# Fitting a minibinder to a bacterial acetyltransferase

How do you cover a patch of oily side chains when charged ones sit right beside it? That is the problem posed by this site on the bacterial [ribosomal protein bS18]-alanine N-acetyltransferase, whose strands mix leucine, valine and alanine with glutamate. The binding changes described here, like the structures, come from computation rather than experiment.

Target sequence: MGADGWSAEDFRSEAVKCGGIVLAAYDNDCLAGLIAGFTAADTGEILTVATAPKYRRQGVAKMLMEAFLTAVPEDVDTLALEVRQSNTAAIELYKSFGFEKAGTRKRFYRAPVEDADVMVLNRTKS

Starting minibinder, 84 residues: GPKTIEELLERLAREGKISLADLYRFAKRYSEDLAFKIFEFIYKKGKAEIEPEKVGDEVIWIVRPKDPKSFEEFLREYLKKNSQ

Predicted complex (target, then binder):
């Protein structure tokens, strides 16, 4: 793979587990981003979407979200996540994929203490 | 799941394992960089085993560090280095 490229093989090497989906983006040996989530039956949860600071604003998180959603089994109807209410960039990213605020968990985050928005994506379209 | 490093380490000392989901939930409450480092420890360095376990009708993924002291040192060093 080229110096600035991501490869499909880099993504697939960590997405093997049934019910668990962990995808990583690498720039050569440097970890640029990570997405981890789990599914059970018709529901799923995104636990983390992270981009290393030097790779921000390069579309890594968007690419990881696209890859993650492609890897989610078709029979998963809903996906949920928590996000810091102050993290407007992440909230806007999730909205761009169709996630919508569904609730709030008070004092969900511990360091620092902060409320979380709960956001849900429904994939069963009417 | 565990909310502090001490709770995590006590659970690992007592049980020798933690679910992959709980480990990432712990990291999420701290920082995204910790999630990167845990991923590297498990997958890139191969310092933990990941095995499926059936719990009722569900399958959960269990992380068992191969060397619990090495995992503890990794976490404590990370938190000390990034506690500024």
């Amino acid at each position: 793979m080229g110096a600035d490229g991501w490869s499909a093989e880099d993504f697939r090497s960590e997405a093997v587990k049934c019910g668990g989906i962990v995808l990583a983006a690498y720039d050569n040996d440097c970890l640029a981003g990570l997405i981890a989530g789990f599914t059970a039956a018709d529901t799923g949860e995104i636990l983390t979407v992270a981009t290393a600071p030097k790779y921000r604003r390069q579309g890594v998180a968007k690419m990881l979200m696209e890859a993650f959603l492609t890897a989610v089994p078709e029979d998963v109807d809903t996906l949920a996540l928590e996000v810091r209410q102050s993290n407007t960039a992440a909230i806007e990213l999730y909205k761009s994929f169709g996630f919508e605020k569904a609730g709030t968990r008070k004092r969900f985050y511990r360091a620092p203490v902060e409320d979380a928005d709960v956001m849900v994506l429904n994939r069963t379209k009417s | 799941g565990p909310k502090t490093i001490e709770e995590l380490l006590e659970r690992l000392a007592r049980e020798g394992k933690i679910s992959l989901a709980d480990l990432y939930r712990f990291a999420k409450r701290y920082s995204e960089d910790l999630a990167f480092k845990i991923f590297e420890f498990i997958y890139k360095k191969g310092k933990a085993e990941i095995e499926p376990e059936k719990v009722g009708d569900e399958v959960i993924w269990i992380v068992r560090p191969k060397d619990p002291k090495s995992f503890e040192e990794f976490l404590r060093e990370y938190l000390k280095k990034n506690s500024q």

The binder meets the site mainly through helices 2 and 3 and strand 2. Each mutant carries replacements in the parent, meaning the best binder so far.

## 1. What does changing Glu32 to Asp do?

Computed binding holds about steady, and the parent stays. Either acid on helix 3 rests against target Ala50. Elsewhere, binder Tyr24 gains contact with target Leu34, while binder Arg29 loses a hydrogen bond to the backbone of target Phe108.

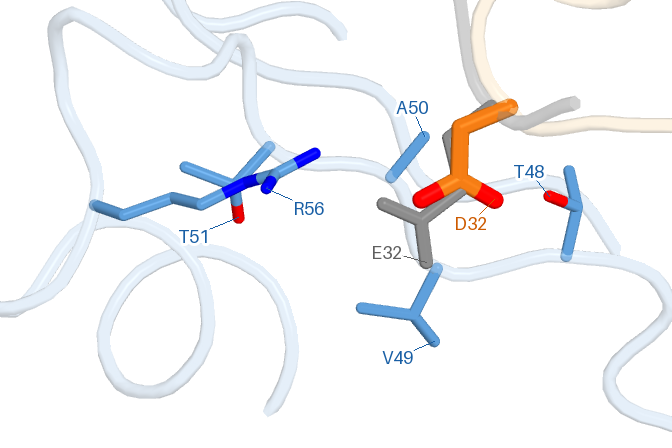
Glu32 to Asp, with the old side chain gray, the new one orange and target residues, including Ala50 and Arg56, blue. Each close-up shows one of several predicted models, with close polar atoms joined by dashes; the description keeps to bonds found in a majority of the models.

## 2. What about Phe39 to Leu with Trp61 to Thr?

The pair is predicted to weaken binding. In the parent, Phe39 on helix 3 covers target Glu14, Val22, Ala24, Leu31 and Leu34, and Trp61 on strand 2 hydrogen-bonds to the backbone of target Cys18. The mutant cannot be placed reliably, and neither replacement can be singled out.

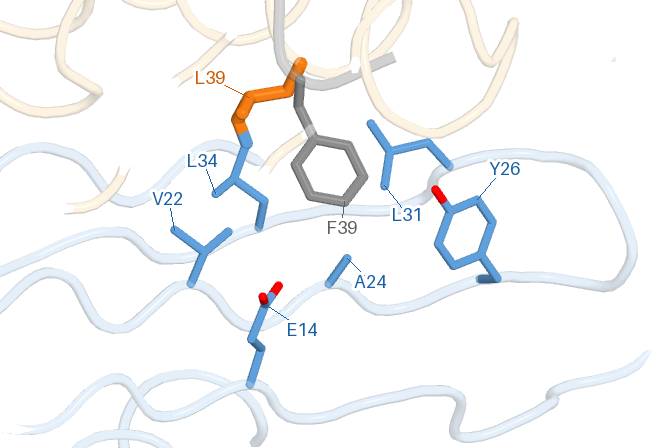
Phe39 to Leu, with target Val22, Ala24, Leu31 and Leu34.

## 3. How does Phe39 to His fare?

Computed binding goes up, so His39 is carried forward. The smaller, more polar ring keeps only target Leu31 and Leu34, while the backbone of binder Tyr30 gains a hydrogen bond to target Arg84. The local contacts alone do not explain the improvement.

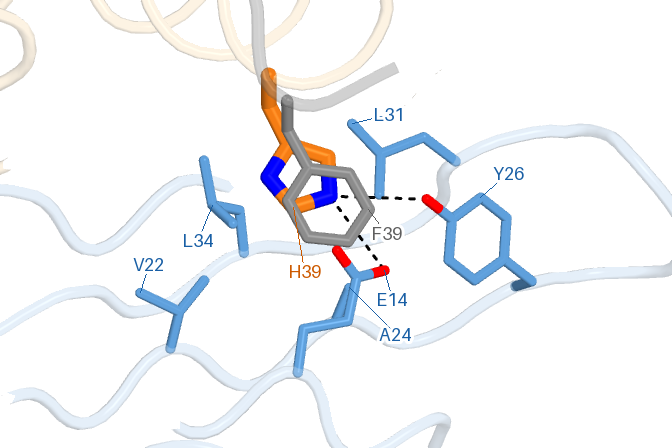
Phe39 to His, with target Glu14, Leu31 and Leu34.

## 4. What follows from Lys28 to Trp?

This replacement is computed to be unfavorable. Lys28 on helix 2 forms a salt bridge with target Glu82, hydrogen-bonds to the backbone of target Ile46 and touches target Leu47 and Phe108. A bulky indole may not fit here, though the mutant's placement is uncertain.

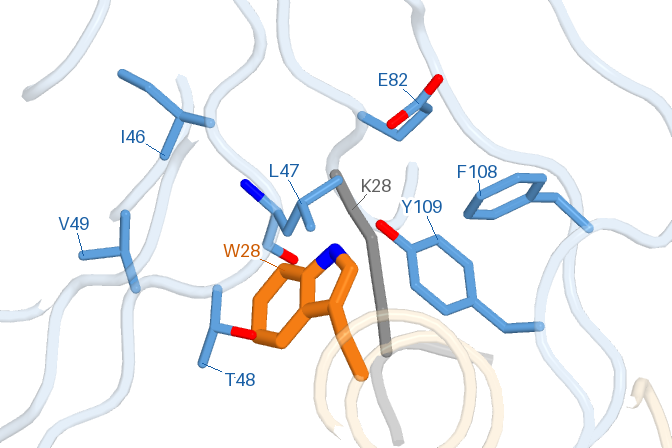
Lys28 to Trp, with target Leu47, Glu82 and Phe108.

## 5. What happens with His39 to Leu and Tyr43 to Lys?

Computed binding goes down. The parent's rings meet target Leu31 and Leu34 (His39) and Glu14 (Tyr43), but the mutant gives no dependable structure. Both Leu39 mutants lose ground, hinting that a ring is preferred, although neither tests leucine alone.

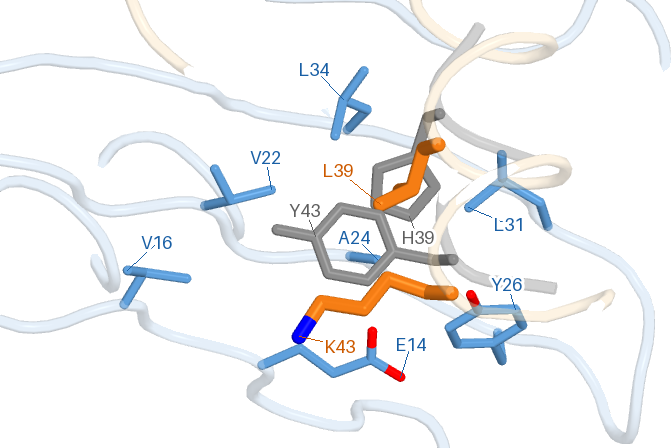
His39 to Leu and Tyr43 to Lys, with target Glu14, Leu31 and Leu34.

## 6. How do Arg25 to Ala and Lys28 to Glu combine?

They are predicted to weaken binding sharply. Both positive charges form salt bridges in the parent, Arg25 with target Glu45 and Lys28 with target Glu82. Removing them and adding an acid plausibly turns attraction into repulsion, though no trustworthy model shows it.

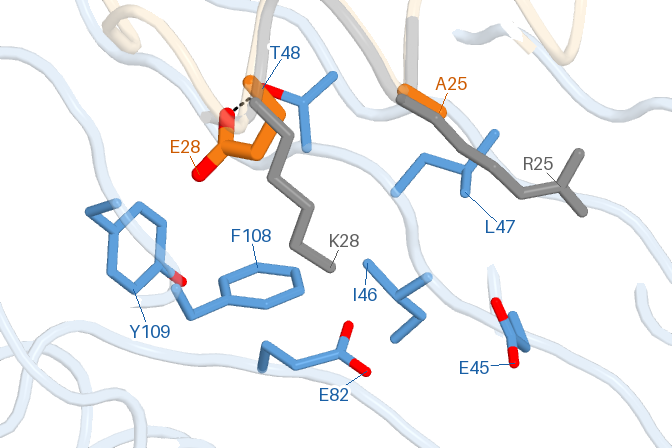
Arg25 to Ala and Lys28 to Glu, with target Glu45 and Glu82.

## 7. What does Tyr43 to Phe do?

Predicted binding is essentially unchanged, so Tyr43 stays. Both rings lie against target Glu14, suggesting that the hydroxyl adds little. Binder Lys28 also gains a salt bridge to target Glu45, without evident net benefit.

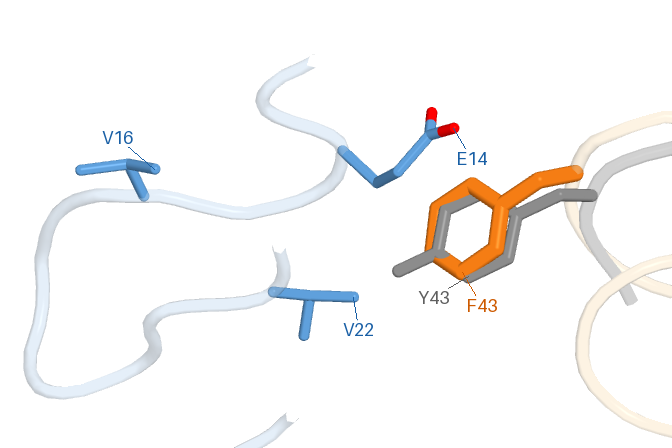
Tyr43 to Phe, with target Glu14, Val16 and Val22.

## 8. What comes of Tyr30 to Gln?

Computed binding drops. Tyr30 on helix 2 leans on target Arg110, and its backbone hydrogen-bonds to target Arg84. Glutamine only grazes them, perhaps because it lacks the broad aromatic face that suits an arginine neighbor.

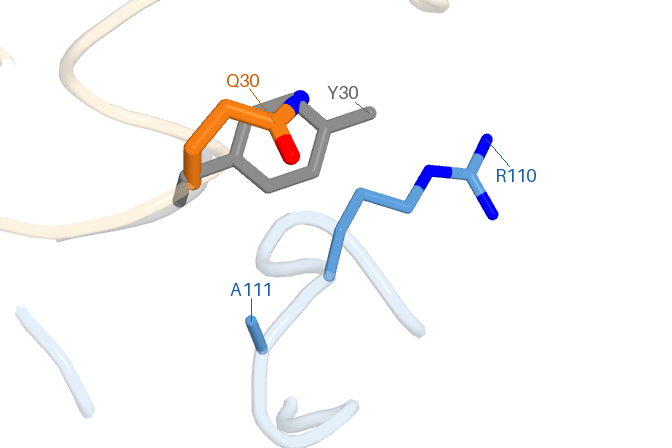
Tyr30 to Gln, with target Arg110 and Ala111.

## 9. How does Phe36 to Leu play out?

It is predicted to strengthen binding, and Leu36 joins the parent. This helix 3 position keeps target Leu31, Gly33, Ala50 and Ala52 but gives up Leu34 and Thr51. Binder Lys28 and Glu32 gain hydrogen bonds to the backbones of target Glu82 and Thr51, respectively, so the smaller side chain may let the helices settle better.

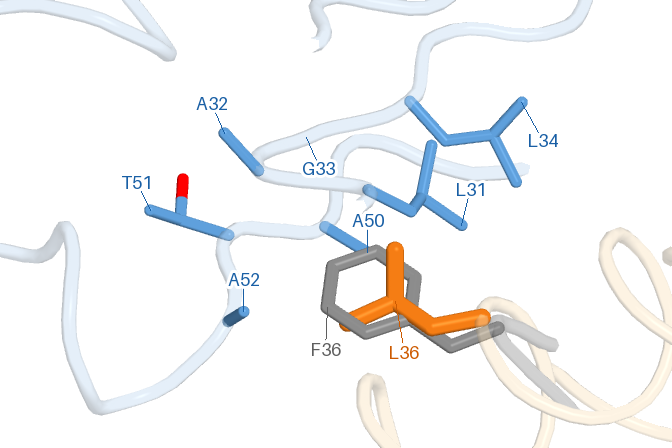
Phe36 to Leu, with target Leu31, Gly33, Ala50 and Ala52.

## 10. What is the effect of Arg25 to Asn?

The change is computed to be unfavorable. Short, neutral asparagine loses the salt bridge from helix 2 to target Glu45 and scarcely reaches target Leu47. Arginine probably supplies both useful charge and useful length.

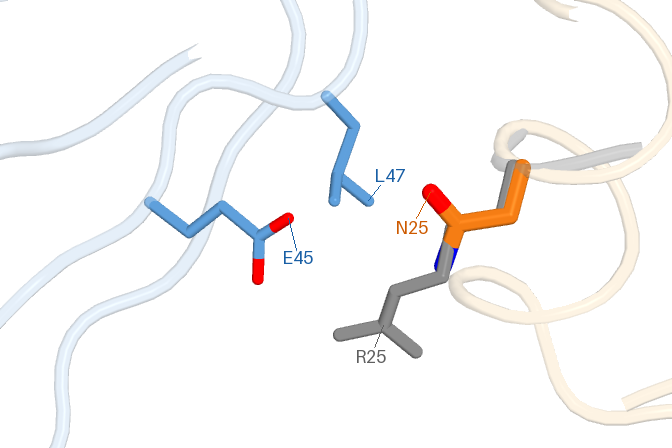
Arg25 to Asn, with target Glu45 and Leu47.

## 11. What about Arg29 to Ser, Tyr30 to Asp and Leu36 to Val?

Computed binding falls steeply. In the parent, Arg29 and Tyr30 engage the target loop at Phe108 and Arg110, while Leu36 sits over target Gly33 and Ala50. The mutant has no reliable placement, and the loss cannot be divided among its replacements.

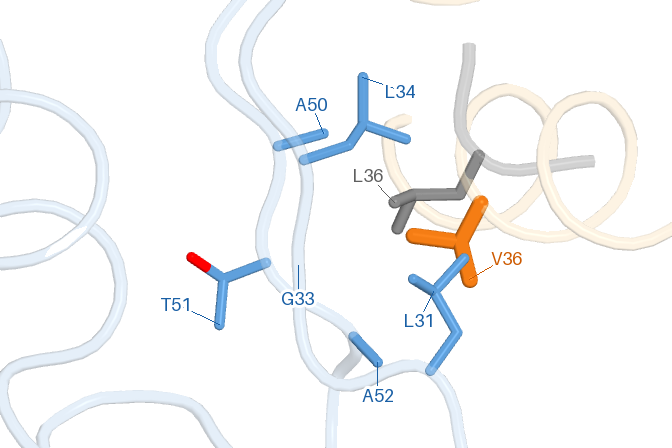
Leu36 to Val, with target Leu31, Gly33 and Ala50.

## 12. What do Leu36 to Met and Tyr43 to Asn bring?

Together they are computed to be about neutral, and neither is kept. Methionine retains leucine's contacts and adds target Leu34, while asparagine lets go of target Glu14. Binder His39 gains a hydrogen bond to target Tyr26, but binder Glu32 loses its links to target Thr51 and Arg56. Gains and losses may cancel.

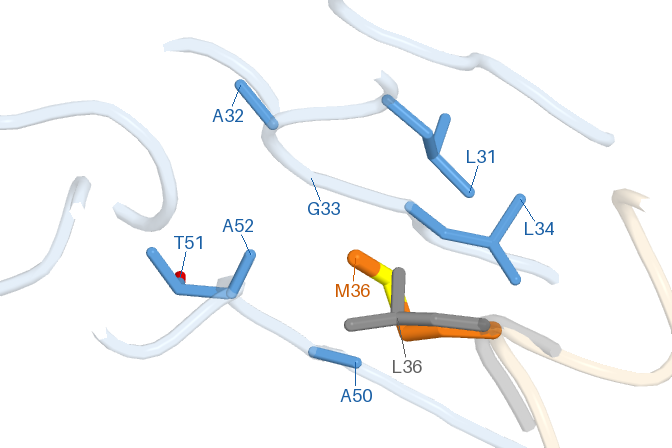
Leu36 to Met, with target Gly33, Leu34 and Ala50.

## 13. What does Leu36 to Val do alone?

It is predicted to weaken binding greatly. Valine still touches target Leu31 and Ala52 but misses Gly33 and Ala50, which Phe, Leu and Met all reach. It seems too short, which could also account for much of the loss in mutant 11.

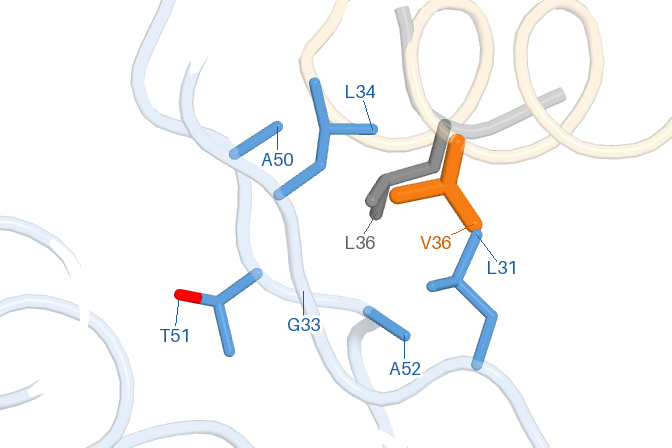
Leu36 to Val, with target Leu31, Gly33, Ala50 and Ala52.

## 14. How does Arg25 to Glu compare?

Computed binding goes down. The salt bridge to target Glu45 disappears, and contact with target Leu47 becomes faint. Asparagine gives a similar result, so losing arginine may matter more than adding an acid.

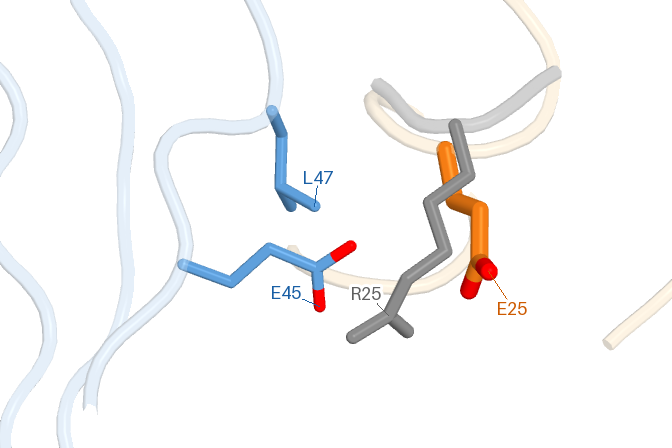
Arg25 to Glu, with target Glu45 and Leu47.

## 15. What happens with Glu40 to Ile and Val59 to Glu?

The pair is computed to be favorable, and both are carried forward. Position 40 on helix 3 still touches target Leu31, and position 59 on strand 2 still touches target Cys18. Isoleucine may suit a leucine neighbor better, and Glu59 might benefit from nearby target Lys17, but no salt bridge appears and neither replacement is tested alone.

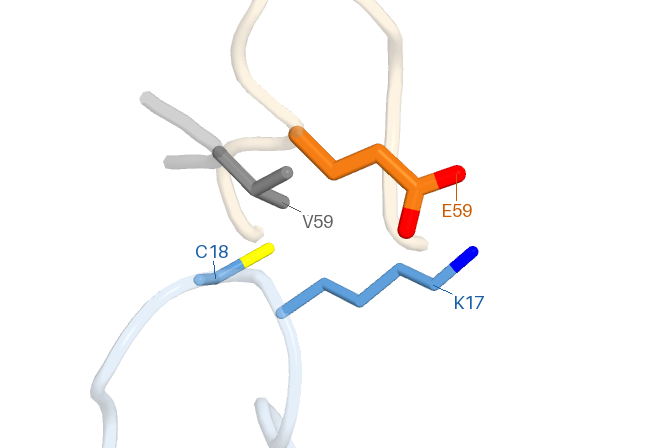
Val59 to Glu, with target Lys17 and Cys18.

## 16. What about Lys28 to Gly, Ser31 to Gly and Trp61 to Pro?

Computed binding rises, and all three enter the parent. Position 28 trades its salt bridge with target Glu82 and contacts with target Leu47 and Phe108 for a backbone hydrogen bond to target Thr48. The backbone of binder Tyr24 bonds to that threonine too, suggesting that helix 2 moves closer.

Binder loop position 31 makes no lasting contact before or after, while position 61 shifts from target Ala15 to Cys18 and Phe38. Binder Arg29 and Tyr30 lose backbone hydrogen bonds to target Arg110 and Arg84. The net gain can be credited only to the set.

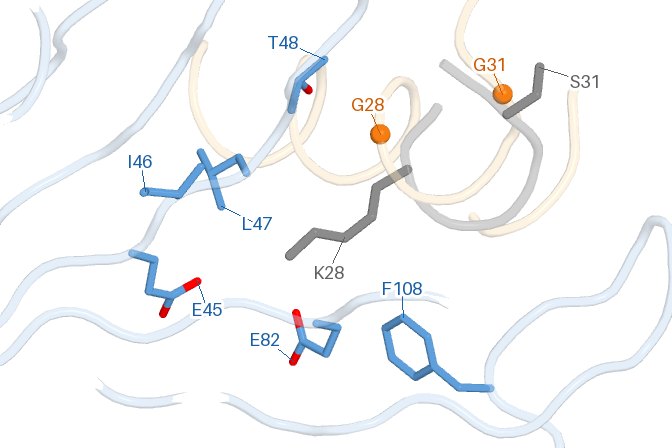
Lys28 to Gly and Ser31 to Gly, with target Leu47, Thr48 and Glu82.

## 17. What does Ile60 to Leu do?

Predicted binding stays about level, and the parent stands. On strand 2, isoleucine only brushes target Cys18 and Phe38. Leucine meets Phe38 more fully, with no clear payoff.

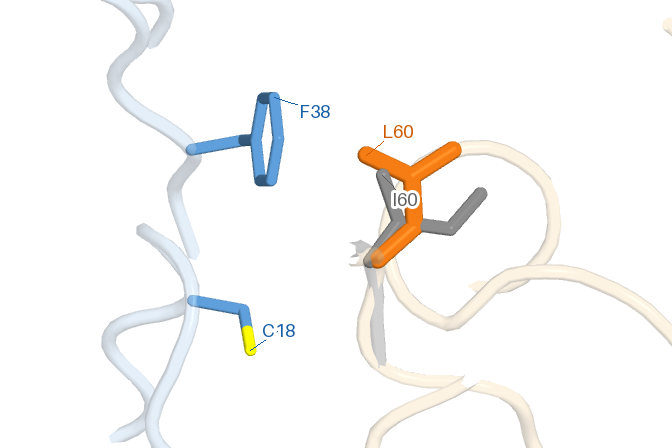
Ile60 to Leu, with target Cys18 and Phe38.

## What this target wants

The best design is mutant 16, predicted to bind far better than the start, with a confidently modelled interface. It carries Gly28, Gly31, Leu36, His39, Ile40, Glu59 and Pro61.

Its sequence: GPKTIEELLERLAREGKISLADLYRFAGRYGEDLALKIHIFIYKKGKAEIEPEKVGDEEIPIVRPKDPKSFEEFLREYLKKNSQ

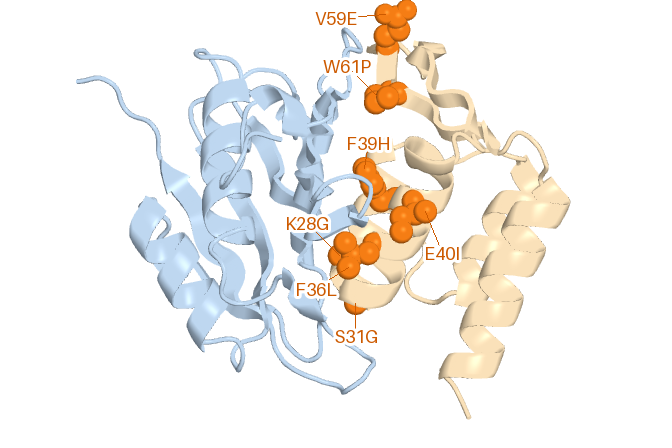
The final complex, with the target pale blue, the binder pale orange and side chains that differ from the start as orange spheres.

On binder helix 3, the predictions favor a nonpolar side chain at 36 long enough to reach target Gly33 and Ala50, with leucine ahead of phenylalanine. Histidine is preferred to phenylalanine at 39, where it joins Ile40 against target Leu31. Positions 32 and 43, like 60 on the strand, tolerate conservative replacements.

On helix 2, they favor Arg25 facing target Glu45 and tyrosine over glutamine at 30. Binder Tyr24 and Arg29 also carry the modelled interface, though neither is tested alone. Glycine at 28 is favorable in company with Gly31 and Pro61, so that position's salt bridge appears dispensable.

The predictions argue against valine at 36, tryptophan at 28 and giving up Arg25, especially while placing an acid at 28 beside the target's glutamates.